# Design review: a minibinder against a Runella DUF433 protein

The starting design was a helical, 75-residue minibinder against a DUF433 domain-containing protein from Runella.

Target sequence: MQITNFSYIVADSGICQGLPRIKDTRITVSSILAHIAGGMSVGDLLVAFPQLSETAINEAIMFAAQRIQEIYIPLKAE

Starting design: SEEEEERKARRLKEFMRELVEEYTSQDEWEEVVRMILRRARELGLSRRTRDQVKEFLEIISEGGPKVLRFLLERQ

Co-folded model of the target and the binder:
Amino acid sequence: MQITNFSYIVADSGICQGLPRIKDTRITVSSILAHIAGGMSVGDLLVAFPQLSETAINEAIMFAAQRIQEIYIPLKAE
Amino acid sequence: SEEEEERKARRLKEFMRELVEEYTSQDEWEEVVRMILRRARELGLSRRTRDQVKEFLEIISEGGPKVLRFLLERQ
Repeated sequence: MQITNFSYIVADSGICQGLPRIKDTRITVSSILAHIAGGMSVGDLLVAFPQLSETAINEAIMFAAQRIQEIYIPLKAE
Repeated sequence: SEEEEERKARRLKEFMRELVEEYTSQDEWEEVVRMILRRARELGLSRRTRDQVKEFLEIISEGGPKVLRFLLERQ
């Protein structure tokens, strides 16, 4: 299942415990964020995970940033 | 009211910021999550909002406090 406004982010209950991941991979948004927060650049990630693209990595970051910003926001109203 | 719920959510986010200044290790993450969810209930946030918080914390669980701090700084 694709996540609204994010072309590369999917979540399926039978894969990675339903956690958001990059489409066509088993690489979770959580894992990407952990590497970035640990000091890896986007370039470092692309070397370590050649199945990723810069666009997909940027989507993972923006997805998580949007989620914390949206806490309480009435999503279905608009 | 939605305005009151927004105020409570902002207070929860400030609590999260305080926690990640004190709790920086991944092995503390489960306790940090429990403290955040307990605080959300104490503030009176709705079940829908508490579920949003829980889902967000699961999304970032692998990096834990470092990721939480990273994302809070981008607000």

All structures and binding outcomes described here were computed rather than measured.

The binder lay across a largely nonpolar surface. Its helix 1 met target Ile68, Ile71 and Tyr72, while helix 3 ran from target Ile71 past Arg67 to Ser30, where it made backbone hydrogen bonds. Helix 4 covered target Leu33, Ile36, Ala64, Ala65 and Ile68. Each round modified the template, meaning the best design up to that point.

## Around target Ile68

Round 1 made p.Lys13Met in helix 1, where the lysine had lain against target Ile68 and Ile71 and hydrogen-bonded to the Ile68 backbone. The substitution was predicted to be beneficial and entered the template. Met13 rested on target Ile68 and Tyr72, and binder Gln75 gained a hydrogen bond to that tyrosine. An uncharged side chain probably suited this greasy patch better.

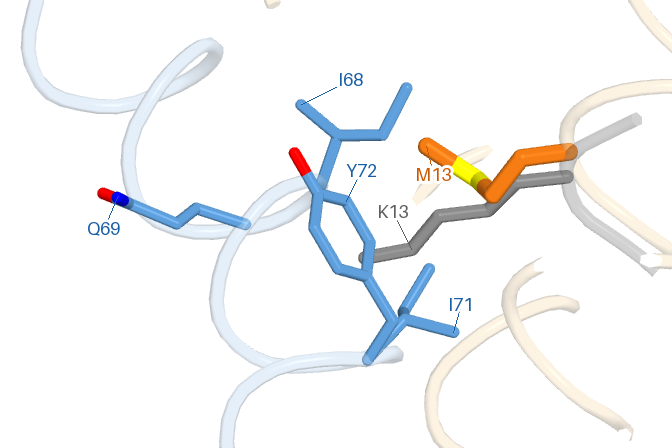
The p.Lys13Met site with target Ile68, Ile71 and Tyr72, showing the old side chain in gray, the new in orange and target residues in blue. Only one of the repeated predictions is pictured each time, with dashes for its possible hydrogen bonds; the text follows the consensus of the predictions, so the two can differ.

Round 2 tried p.Leu71Val in helix 4, at a leucine seated on target Ala64. It underperformed badly in silico and was dropped. Val71 met target Ile68 instead, suggesting that the shorter, β-branched side chain could not reach the small alanine.

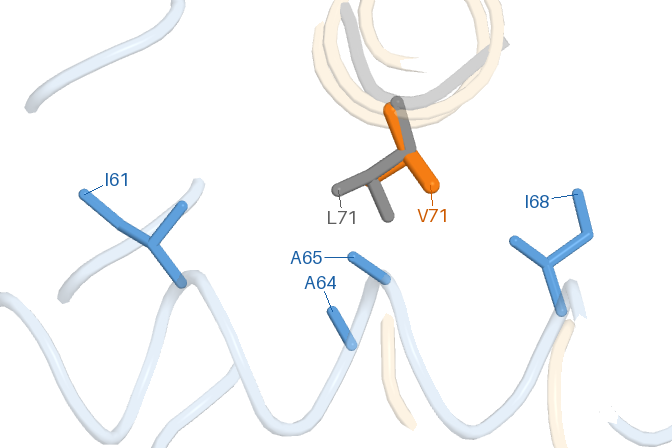
The p.Leu71Val site with target Ala64, Ala65 and Ile68.

## Along helix 3

Round 3 introduced p.Val53Asn where the valine had leaned on target Ile71. The variant was predicted to bind far worse and was discarded. It could not be placed reliably on the target, perhaps because a polar amide is costly to bury against isoleucine.

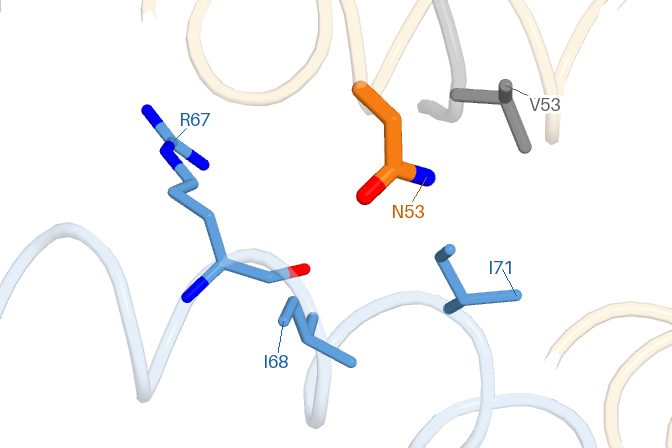
The p.Val53Asn site with target Arg67, Ile68 and Ile71.

Round 4 combined p.Ile59Leu/p.Ile60Asn. Ile59 had nestled against target Pro20, Phe63 and Arg67, with a backbone hydrogen bond to Ser30, while Ile60 had grazed target Ser30 and Leu33. The calculation strongly disfavored the pair, and the template stood. No dependable binding mode emerged, and either substitution could have been responsible.

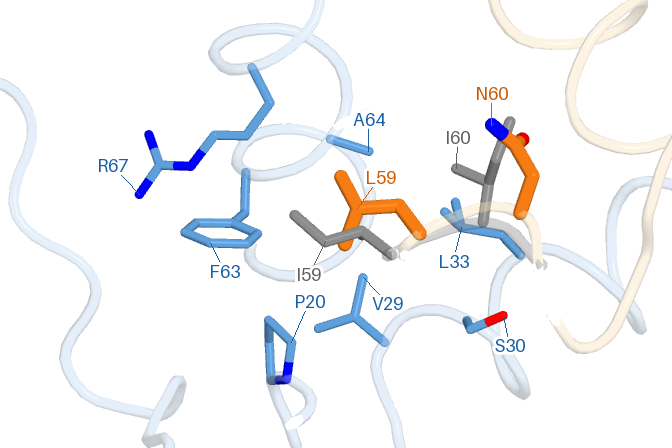
The p.Ile59Leu/p.Ile60Asn sites with target Pro20, Ser30, Leu33 and Phe63.

In round 5, p.Glu58Gln removed a charge that had only brushed target Leu19. It was predicted to be neutral and was not kept. Gln58 made the same glancing contact, so the charge seemed unimportant at this edge.

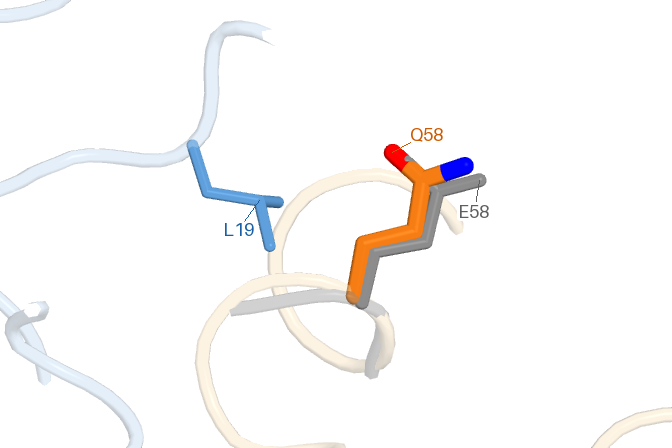
The p.Glu58Gln site with target Leu19.

## Facing target Leu33, Ile61 and their neighbors

Round 6 placed p.Arg74Leu in helix 4, where the arginine had no persistent target contact. The variant outperformed the template in silico and replaced it. Leu74 only skimmed target Ile61 and Ala65, but binder Phe70 and Leu71 gained packing on those two residues, respectively. The leucine may have helped its neighbors settle onto this nonpolar surface.

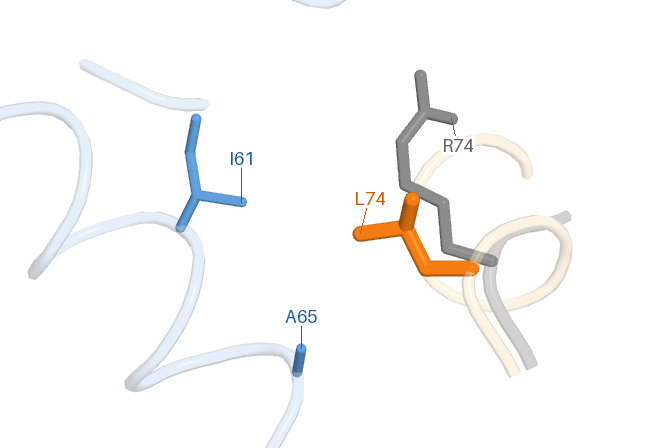
The p.Arg74Leu site with target Ile61 and Ala65.

Round 7 tested p.Ile60Leu, at a residue in light contact with target Ser30 and Leu33. It was far inferior by the score and was set aside. Leu60 kept both light contacts, while binder Glu62 lost target Ala34. Such small changes hardly explained the penalty, though isoleucine's shape may have supported the binder's own packing.

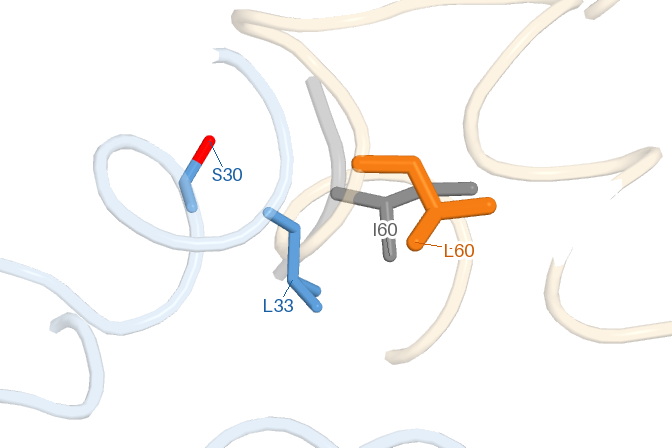
The p.Ile60Leu site with target Ser30 and Leu33.

Round 8 made p.Phe70Val, replacing a ring that had covered target Ile36 and Ile61. It was predicted to be strongly deleterious and was not adopted. Val70 had no lasting target contact, although binder Glu55 gained a salt bridge to target Arg67. Lost packing was not necessarily the cause, since a β-branched residue could also have unsettled helix 4.

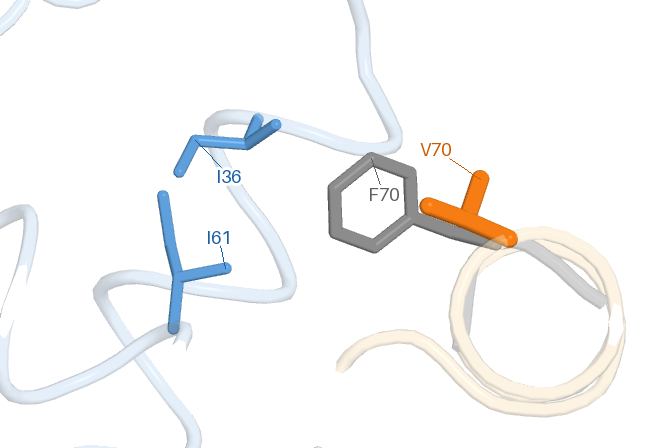
The p.Phe70Val site with target Ile36 and Ile61.

## The target's Ile68 to Tyr72 stretch

Round 9 applied p.Leu68Ile to a binder leucine just within reach of target Ile68. The variant was level with the template by the score and was not retained. The new isoleucine made no consistent target contact. Binder Met13 gained target Ile71 while binder Gln75 lost packing on target Ile68 and Tyr72, shifts that may have offset each other.

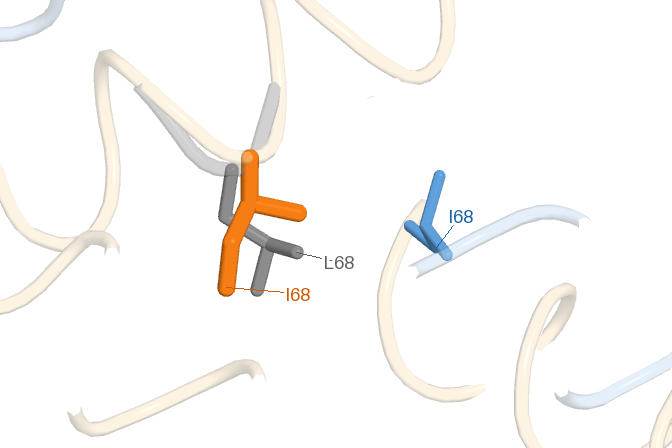
The p.Leu68Ile site with target Ile68.

Round 10 paired p.Ala9Pro/p.Leu72Val. Ala9 had sat against target Ile71 and Tyr72, and Leu72 against target Ile68. The variant was predicted to bind much worse and was dropped. Pro9 held no regular contact, Val72 only grazed target Ile68, and binder Gln75 lost its hold on target Tyr72. Proline may have distorted helix 1, but its effect could not be separated from the valine's.

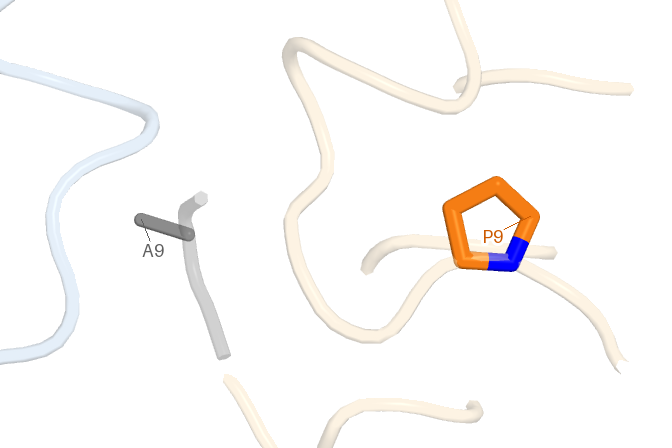
The p.Ala9Pro site, with the old binder laid onto the new pose and no target residue near enough to draw.

## Beside target Ser30

Round 11 introduced p.Glu62Asn. The glutamate had stretched across target Ser30, Ser31 and Ala34, with a backbone hydrogen bond to Ser30. The calculation disfavored the substitution, leaving the template unchanged. Asn62 kept the hydrogen bond but packed against target Ser30 alone, so it was probably too short to span the patch.

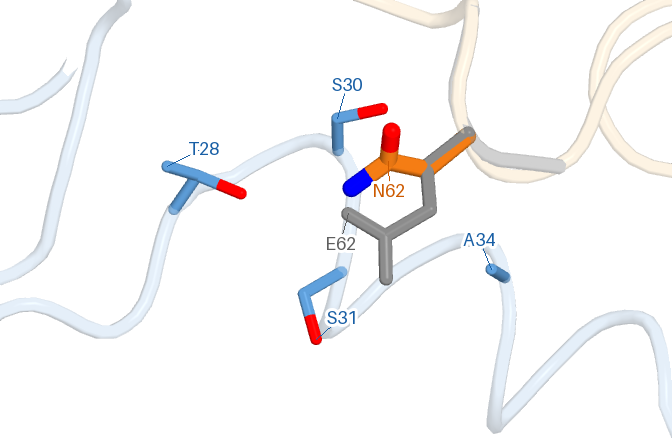
The p.Glu62Asn site with target Ser30, Ser31 and Ala34.

## Across the target's Phe63 to Tyr72 helix

Round 12 tried p.Arg10Trp, at an arginine lying on target Tyr72. It performed about the same in silico and was not carried forward. Trp10 made only marginal contact with the tyrosine, so the large ring apparently found no useful stacking.

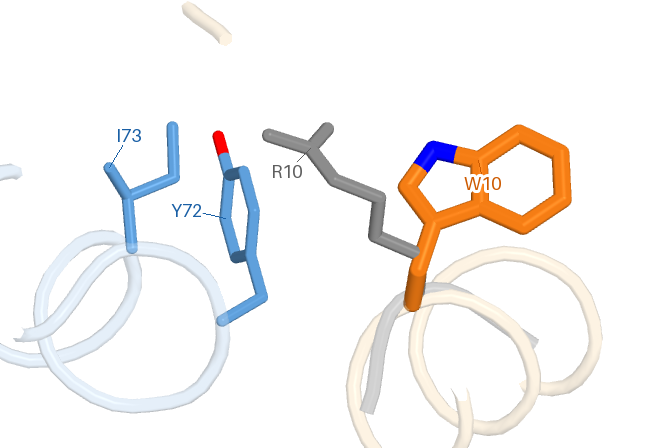
The p.Arg10Trp site with target Tyr72 and Ile73.

Round 13 joined p.Ile59Leu/p.Leu72Pro, altering the isoleucine on target Pro20, Phe63 and Arg67 and the leucine on target Ile68. The pair was predicted to be highly deleterious and was discarded. Leu59 preserved the earlier contacts and added target Val29 and Ala64. However, Pro72 lost contact, and binder Phe70 and Leu71 came away from target Ile61, Ala64 and Ala65. That pattern suggested disruption of helix 4 by proline, although neither substitution was tested alone.

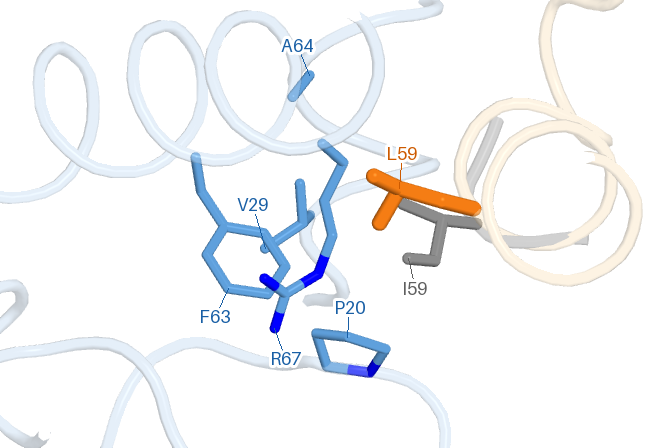
The p.Ile59Leu site with target Pro20, Val29, Phe63, Ala64 and Arg67.

Round 14 made p.Met13Leu/p.Phe56Val. Met13 had touched target Ile68 and Tyr72, and Phe56 had touched target Arg67, Ile68 and Ile71. The variant was superior by the score and became the template. Leu13 retained target Tyr72, and Val56 retained target Arg67 and Ile68. Binder Leu71 took over packing on target Ile68 from binder Leu72, and binder Gln75 gained a hydrogen bond to the target Ala65 backbone. Reduced bulk may have let helix 4 reseat, but the credit belonged to the pair.

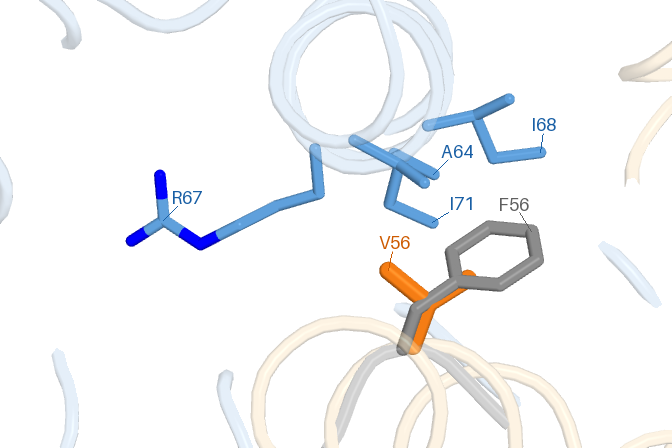
The p.Phe56Val site with target Arg67, Ile68 and Ile71.

## Helix 4 and the binder's C terminus

Round 15 tested p.Leu72Asp/p.Gln75Arg. Leu72 now only brushed target Ile68, whereas Gln75 lay on target Ile68 and Tyr72 and hydrogen-bonded to Tyr72 and the Ala65 backbone. The pair underperformed severely in silico and was dropped. No trustworthy pose was obtained. A carboxylate beside a nonpolar patch, loss of the glutamine's hydrogen bonds, or both might have been responsible.

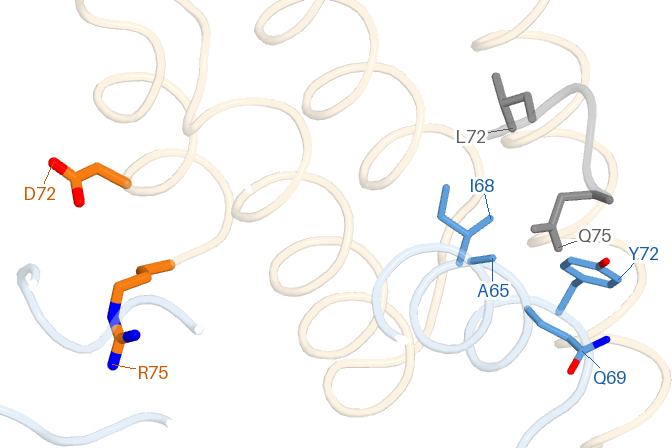
The p.Leu72Asp/p.Gln75Arg variant laid onto the earlier pose, with target Ala65, Ile68 and Tyr72.

In round 16, p.Leu71Gln replaced the leucine spanning target Ala64, Ala65 and Ile68. It was predicted to be neutral, so leucine stayed. Gln71 kept that packing and hydrogen-bonded to the target backbone at Ile61 and Ala65. Set beside the valine result, this implied that reach mattered, and that an amide was acceptable when it found partners.

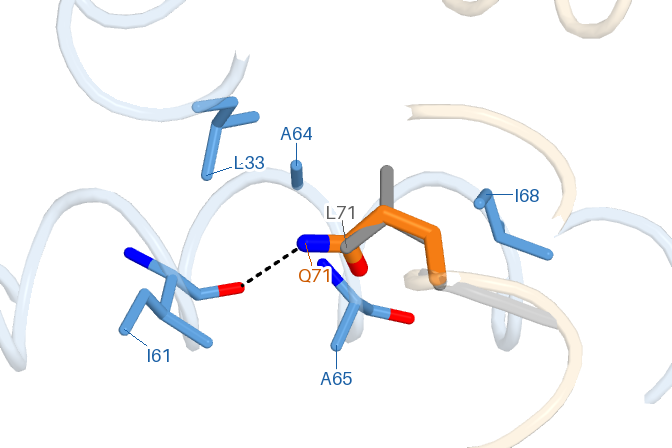
The p.Leu71Gln site with target Ile61, Ala64, Ala65 and Ile68.

Round 17 made p.Phe70Asp, at the ring on target Ile36 and Ile61. The calculation neither favored nor disfavored it, and phenylalanine remained. Asp70 merely skimmed target Ala37, so the ring's packing appeared dispensable in this template. Contacts did not explain the contrast with valine, which may have reflected β-branching or the different template.

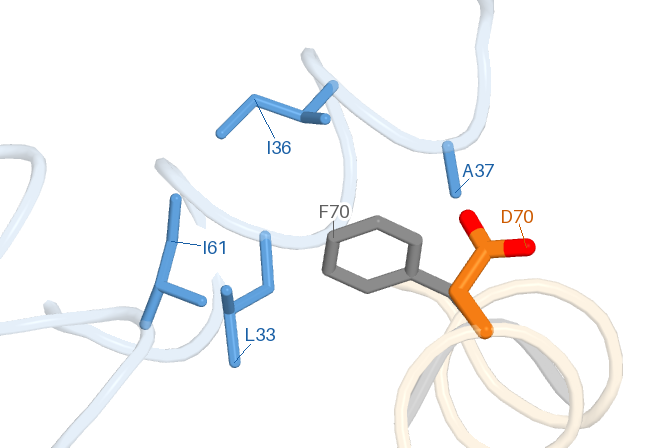
The p.Phe70Asp site with target Ile36, Ala37 and Ile61.

## The whole interface

The best design came from round 14 and carried p.Lys13Leu/p.Phe56Val/p.Arg74Leu relative to the start. It was predicted to bind far better than the starting design, with a confidently modelled interface.

Final design: SEEEEERKARRLLEFMRELVEEYTSQDEWEEVVRMILRRARELGLSRRTRDQVKEVLEIISEGGPKVLRFLLELQ

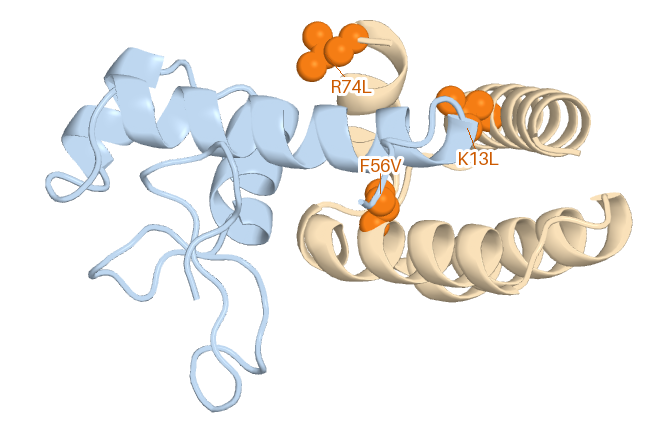
The final complex, with the target in pale blue, the binder in pale orange and side chains that differ from the start as orange spheres.

The predictions favored nonpolar coverage of the target's Phe63 to Tyr72 helix, carried by binder Ala9, Leu13, Val53, Val56, Ile59 and Leu71. They preferred an uncharged residue at binder position 13, valine over asparagine at 53, the reach of leucine or glutamine at 71, and leucine over arginine at 74. Valine at 56 was supported only together with Leu13. Near target Ser30, they favored keeping binder Ile60 and the long side chain of Glu62. Binder Glu55 and Gln75 supplied a modelled salt bridge and hydrogen bonds, though neither was varied alone, and binder positions 10, 58 and 68 tolerated the substitutions tried.

The calculations argued against valine at binder positions 70 and 71 and, on the evidence of paired substitutions only, against proline in the contacting helices or new charges at 72 and 75.